# Shaping a minibinder for a DUF1850 protein

A tryptophan sits on a strand of the target, the DUF1850 domain-containing protein from Salipaludibacillus, in a site that mixes aromatic rings with polar and charged groups. An 85-residue helical minibinder meets this site mainly through its fourth helix. All structures and binding outcomes here come from computation, not measurement.

Target: MTGKLLAAAMMILAGTFTASLFQSDEEHVRLIFEEARTGEVLLEAEANKGDRLTFSWIHSVEKTPWNETYEIQEDNSLLLKSTSFASYGAGVPHQKGEMKIENGLITYDNIDEHIDNLSWIHSHEANHEMNLNNEIILSVNDLPHHEAIRLTVKKR

Starting binder: MSEKEKEIKKKMKEALEMIENREDLKDILKKFEEIVELMGVGDSIKEFLEYLKERVKEADDDDDDVYEDFMELWRLLYYVFLAKN

In silico complex, binder last:
Amino acid sequence: MTGKLLAAAMMILAGTFTASLFQSDEEHVRLIFEEARTGEVLLEAEANKGDRLTFSWIHSVEKTPWNETYEIQEDNSLLLKSTSFASYGAGVPHQKGEMKIENGLITYDNIDEHIDNLSWIHSHEANHEMNLNNEIILSVNDLPHHEAIRLTVKKR
Amino acid sequence: MSEKEKEIKKKMKEALEMIENREDLKDILKKFEEIVELMGVGDSIKEFLEYLKERVKEADDDDDDVYEDFMELWRLLYYVFLAKN
């Protein structure tokens, strides 16, 4: 349902008219991809608070899938929700309750850690990609190979 | 948060910044050795750190692949830190 349809339905949802206008304006954020050393903006994308980001790549040594999921927060931080990756001789200590090993994958769920920015070394060989609600917003060739990247959430 | 946890978190932030700024690989390696010593990690992370030690010895000039590998170690250590707290 588009924002116009929400506005058109306000007479039906009489108690939500002001909230709908406020949400339409305040829900919008921008995802800013910067070169970490210089702060140069390399890429931007439109998003909304509450949206899900899925950050996926291939482990540089083991060549196996690695992903993280985040939720965009009301305060423009990112909430790390989960991560999944194959065990790379990685000595992630055995910890009860937070980490599981299933079918050769380590999965951390319900992490719920707030971060202010997301950082990585972009690699065309690692195929770093990002989805916003199942839509691709970062394809690997959109950013320079081997650059240090920071993703932040900014008010529109 | 304990004093030890605060120190680990500080060193993790410093390590990330050193990677982003492409600081000397030997200095980055030393920072990670400090973090691993404080945090206590399993054999697999110790093996990854030994692998990186060898990569640093063999690195030619700006070997960007080694910085990428340090970033992956950083992420693994970050998950370990979160799981313990």

That tryptophan is target W66. Every replacement is made in the current lead, the best binder so far, beginning with the starting design.

## E to R at position 20, L to M at 76, A to F at 83

With these replacements, does the binder hold the target any differently?

Prediction: Yes, it holds far less well.

Binder E20, on the first helix, forms a salt bridge with target R150; arginine puts like charges together instead. Binder M76 only grazes target W66, and binder E72 loses its hydrogen bonds. New packing by binder F83 apparently cannot compensate.

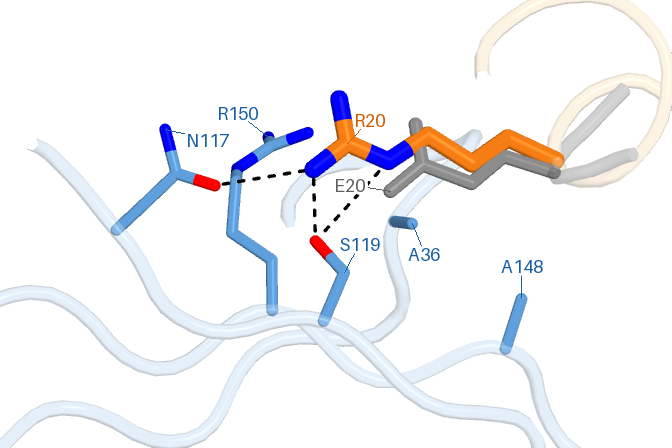
E to R at position 20 near target S119 and R150, with the old side chain gray, the new one orange and target residues blue. In every panel, a dashed line is a polar contact in that particular model; the discussion ignores those that don't recur across predictions.

## I to T at position 45, A to H at 83, K to Y at 84

Is binding enhanced in this mutant?

Prediction: No, it is diminished.

On the third helix, T45 trades packing against target G91 for packing and a hydrogen bond at target A90. Binder H83 loses alanine's contact with target Y108, and binder Y84 finds no lasting partner. The larger side chains seem to add little.

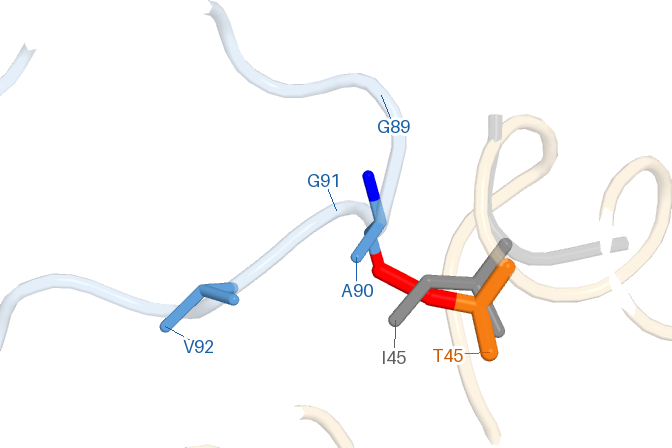
I to T at position 45, beside target A90 and G91.

## E to T at position 68, E to L at 72, V to F at 80

Is this a better binder, a worse one, or equivalent?

Prediction: A worse binder.

Binder T68 gives up the hydrogen bond to target S123. Binder L72 still packs but cannot make glutamate's hydrogen bonds to target H59 and S60, while binder F80 keeps target P93 and loses V92. The missing polar contacts are a plausible cause.

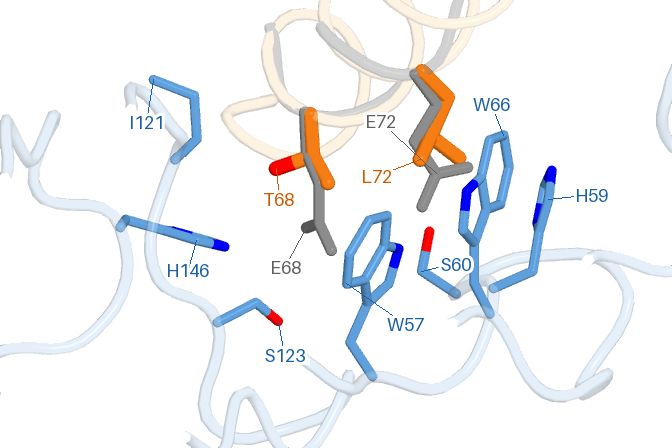
E to L at position 72 and E to T at 68, with target H59, S60 and S123.

## L to F at position 76, Y to Q at 79, L to F at 82

In what direction, if any, does binding move?

Prediction: Sharply downward.

Both phenylalanines keep the leucines' partners. Binder Y79, however, lies against target W66, T83, F85 and Y108 while hydrogen bonding to W66, E68 and T83. Glutamine retains only the E68 bond and T83 packing, so the lost ring is the likeliest explanation.

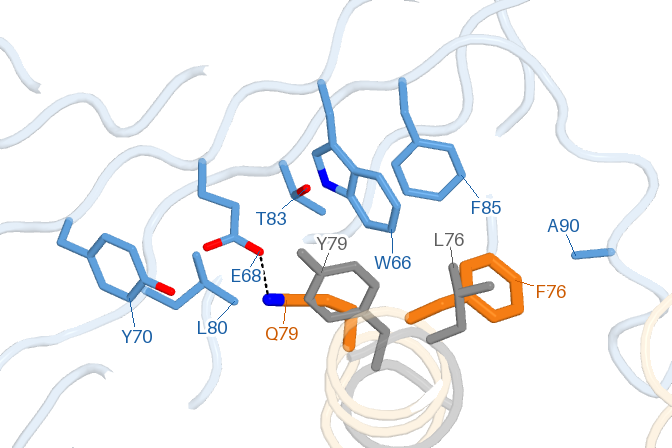
Y to Q at position 79 and L to F at 76, with target W66, E68 and F85.

## N to Q at position 21, E to H at 68, Y to R at 78

Does this mutant bind better or worse than the current lead?

Prediction: Better, and all three replacements carry forward.

Binder R78 exchanges tyrosine's packing against target I115 for a salt bridge with target E68. Binder H68 rests against target I121 and S123, while binder Q21, like the asparagine, only brushes target R37. The new charge pair may explain the gain, though its effect is not isolated.

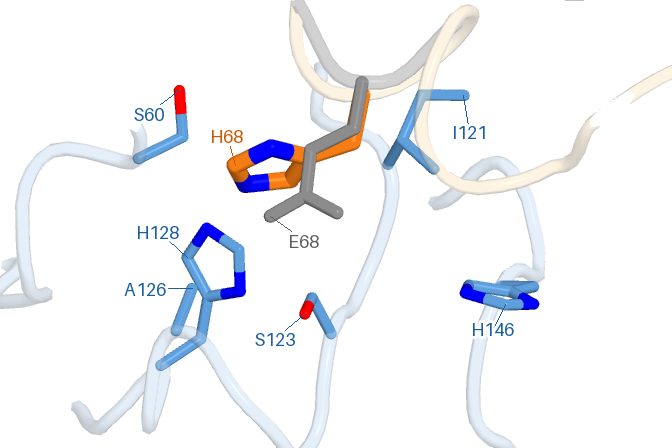
E to H at position 68, near target I121 and S123.

## D to Q at position 64, D to E at 65, D to Q at 69

If we swap these in, does the binder's grip change?

Prediction: Yes, it holds on better and becomes the current lead.

At the start of the fourth helix, E65 keeps the hydrogen bond to target H146 and adds one to S123. Binder Q64 stays against H146, binder Q69 adds packing to its bond with target S60, and binder H68 now reaches target A126 and H128. Longer reach and less negative charge near target E125 may both help.

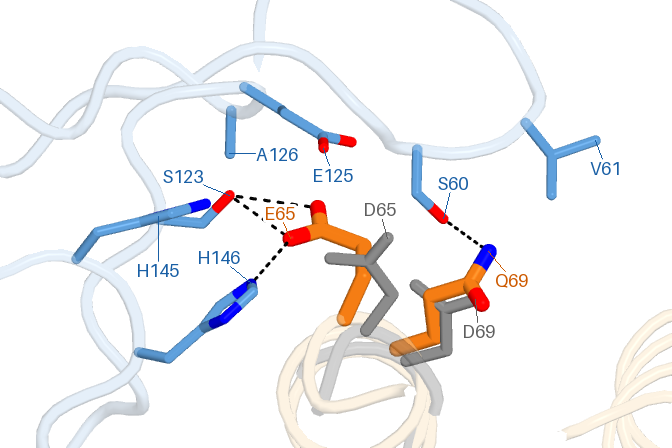
D to E at position 65 and D to Q at 69, with target S60, S123 and H146.

## E to Q at position 5, R to K at 22, R to F at 78

Do these replacements enhance binding?

Prediction: No, it is greatly diminished.

The mutant cannot be placed reliably on the target, so its contacts are unknown. In the current lead, E5 has no stable partner, R22 bonds to the backbone of target H146, and R78 engages target E68 and Y70. Phenylalanine can form neither that salt bridge nor that hydrogen bond, making it the main suspect.

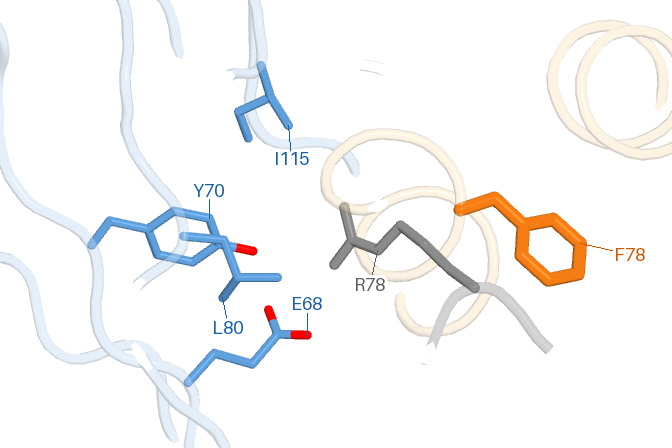
R to F at position 78, laid onto the current lead's pose near target E68 and Y70.

## Q to A at position 64, H to Y at 68, K to H at 84

How does this binder rate: better, worse or equivalent?

Prediction: Worse.

Binder A64 still touches target H146. Binder Y68 gains target W57, S60 and the I58 backbone but leaves S123, and binder H84 loses target Q95. Contacts with target R37, V61 and G91 also disappear, so scattered losses may outweigh tyrosine's gains.

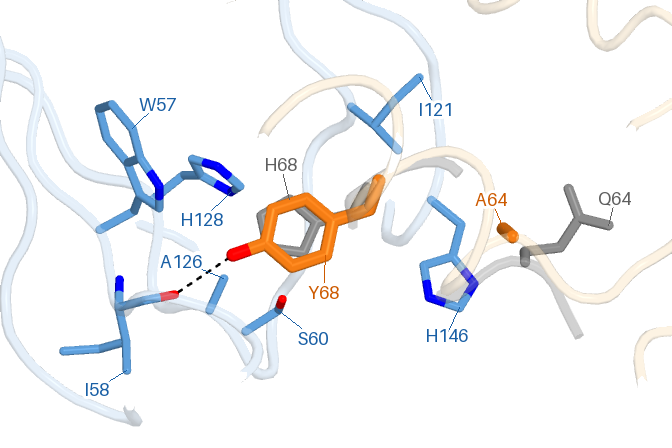
H to Y at position 68 and Q to A at 64, with target I58, I121 and H146.

## E to K at position 20, H to W at 68, R to N at 75

Which way, if any, does binding shift?

Prediction: Far downward.

Binder R75 stretches along target F55, W57 and W66, pairs with target E68 and bonds to the S119 backbone. The short, neutral asparagine keeps only W66. Binder K20 loses the bridge to target R150, and binder W68 trades target S123 and A126 for W57 and W120. Each could contribute.

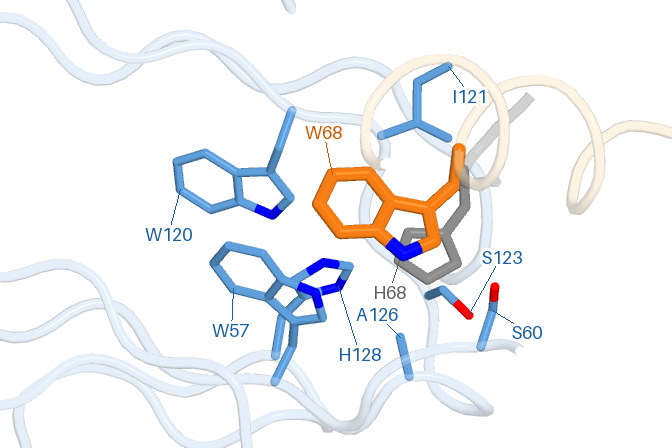
H to W at position 68, among target W57, W120 and H128.

## E to Q at position 20, E to D at 65, E to M at 72

Is binding left better or worse than in the current lead?

Prediction: Far worse.

Binder Q20 replaces the salt bridge to target R150 with a hydrogen bond, and binder D65 loses target S123. Binder M72 preserves packing but drops the hydrogen bonds to target W57 and S60. As with leucine there, packing alone seems insufficient.

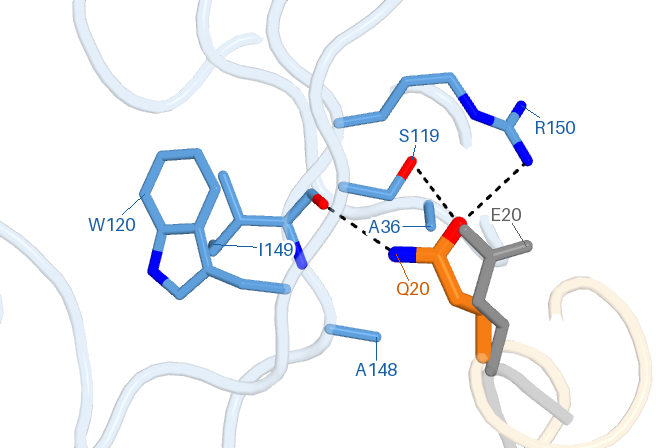
E to Q at position 20, near target S119, I149 and R150.

## R to K at position 22, E to D at 65, N to Q at 85

Does this mutant hold the target any differently?

Prediction: Not really, and the current lead stays.

In its loop, binder K22 preserves the bond to the target H146 backbone. Binder D65 keeps target S123 but loses H146, and terminal Q85 only skims target K96. These conservative changes appear to preserve enough of the original chemistry.

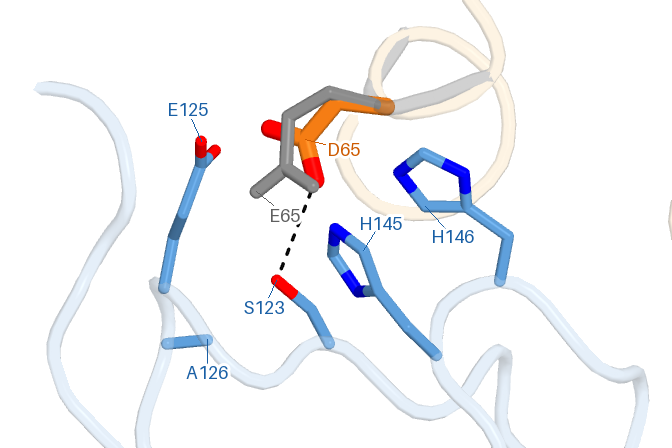
E to D at position 65, with target S123, E125 and H146.

## I to M at position 19, Q to T at 64, L to I at 76

Is binding enhanced by this combination?

Prediction: No, it is essentially unaltered, and nothing carries forward.

Binder I76 stays against target W66 and exchanges F85 for Y88. Binder M19 loosens contact with target I121, while binder D63 and the T64 backbone bond to target H146. Small gains and losses may cancel.

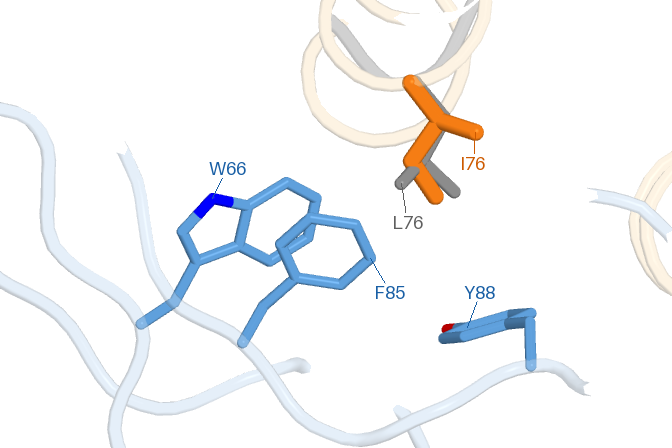
L to I at position 76, beside target W66, F85 and Y88.

## I to Q at position 19, S to T at 44, Y to W at 79

Better binder, worse binder, or equivalent?

Prediction: Worse binder.

Binder W79 reaches target P93, K96 and I111 but abandons tyrosine's hydrogen bonds and aromatic partners, suggesting that not just any ring fits. Binder Q19 scarcely meets target I121, while binder T44 gains packing along the target from G89 to G91.

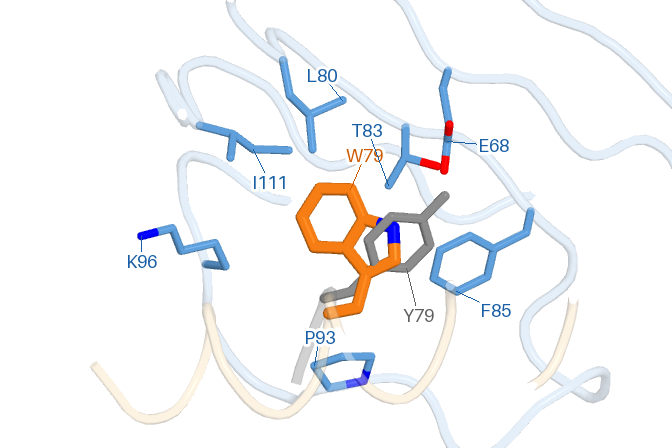
Y to W at position 79, with target T83, P93 and K96.

## Q to N at position 21, L to Y at 76, Y to K at 79

In what direction, if any, do these replacements move binding?

Prediction: Downward.

Binder N21 keeps target R37, and binder Y76 leaves target F85 while gaining a hydrogen bond to E62. Binder K79 lies along target W66, T83 and F85 without tyrosine's hydrogen bonds, again suggesting that this position needs both packing and bonding.

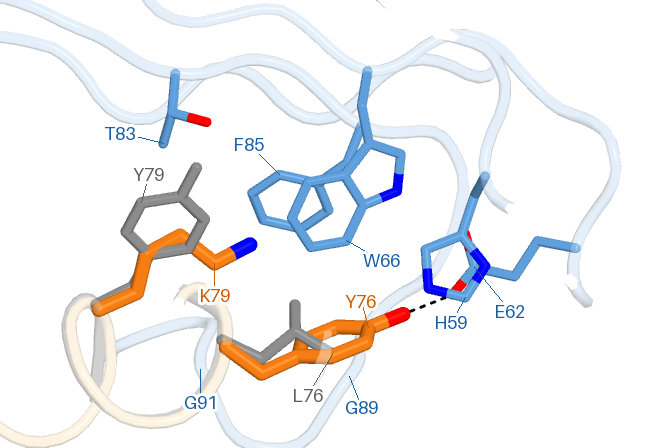
Y to K at position 79 and L to Y at 76, with target E62, W66 and F85.

## E to V at position 20, R to T at 22, Y to I at 67

Does this leave binding better or worse?

Prediction: Neither; it looks about equal, and the current lead stays.

Binder V20 loses the bridge to target R150, binder T22 loses target H146, and binder I67 keeps target I121. New hydrogen bonds from binder S44 to the target backbone at G89, G91 and V92 may compensate. The R150 bridge therefore seems dispensable, at least here.

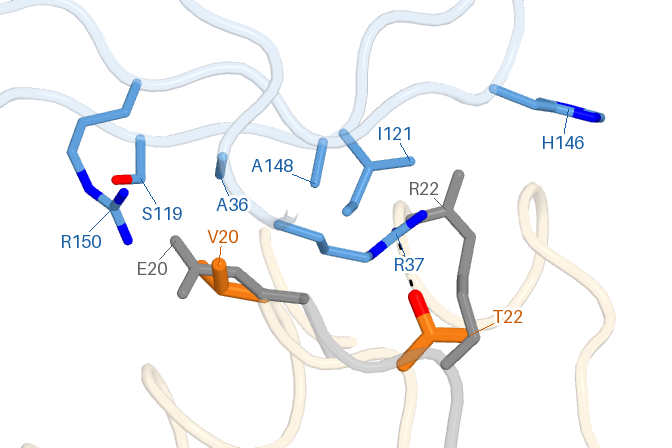
E to V at position 20 and R to T at 22, with target R37, H146 and R150.

## Q to M at position 64, H to N at 68, R to F at 78

With these swapped in, does the binder's hold change?

Prediction: Yes, it weakens.

Binder F78 settles against target I115, losing the polar links to target E68 and Y70. Binder N68 retains only target I121, and binder M64 stays on target H146. The losses at positions 68 and 78 could both matter.

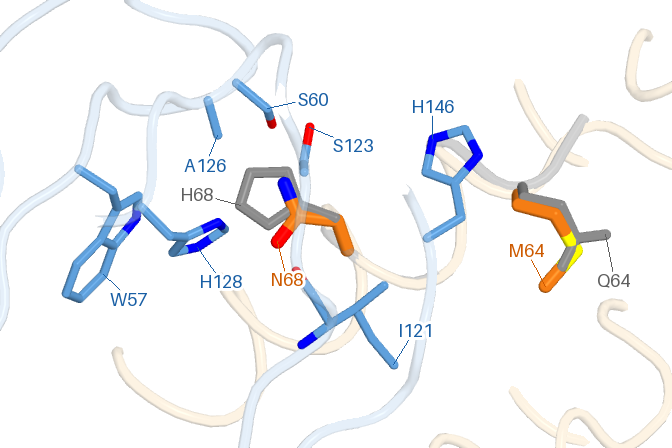
H to N at position 68 and Q to M at 64, with target I121, H128 and H146.

## R to L at position 22, D to L at 43, R to Y at 75

Does this mutant show enhanced binding?

Prediction: No, it is greatly diminished.

Binder Y75 keeps target W57, W66 and the S119 backbone but cannot form a salt bridge with target E68. Binder L22 trades target H146 for R37, and binder L43 finds no lasting partner. Since threonine at 22 loses the same bond without an overall predicted cost, position 75 is the likelier cause.

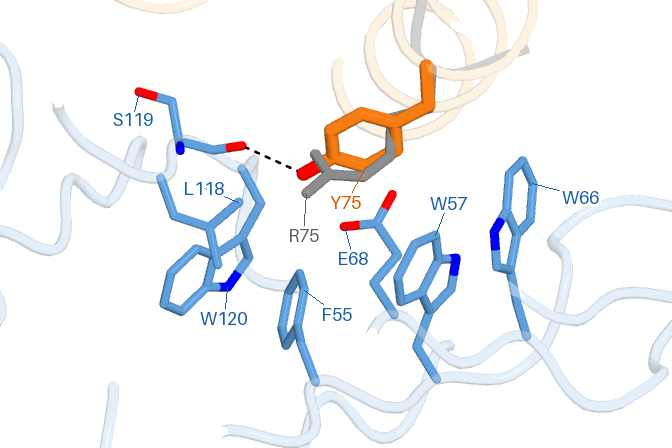
R to Y at position 75, among target W57, W66 and E68.

## What does this target want from a binder?

The best design is predicted to bind far better than the start. It combines N to Q at position 21, E to H at 68 and Y to R at 78 with D to Q at 64, D to E at 65 and D to Q at 69.

Final binder: MSEKEKEIKKKMKEALEMIEQREDLKDILKKFEEIVELMGVGDSIKEFLEYLKERVKEADDDDQEVYHQFMELWRLLRYVFLAKN

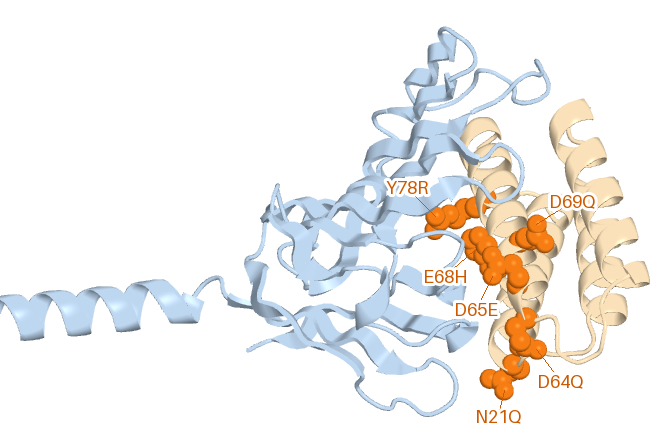
The final complex, with the target pale blue, the binder pale orange and side chains that differ from the start as orange spheres.

The predictions favor a fourth helix whose side chains both pack and make polar bonds. Binder R75, R78 and Y79 converge on target E68 amid aromatic residues, binder E72 bonds to target W57 and S60, and binder H68 fits against target I121, S123, A126 and H128. Around them, the favored choices are a medium aliphatic residue at 76, neutral polar residues at 64 and 69, and a hydrogen bond acceptor at 65. Positions 22 and 67 appear more forgiving.

The predictions disfavor positive charge at 20 beside target R150, hydrophobic residues at 72, and losing either arginine at 75 and 78, the histidine at 68 or the tyrosine at 79. Because every mutant combines replacements, these preferences remain inferences.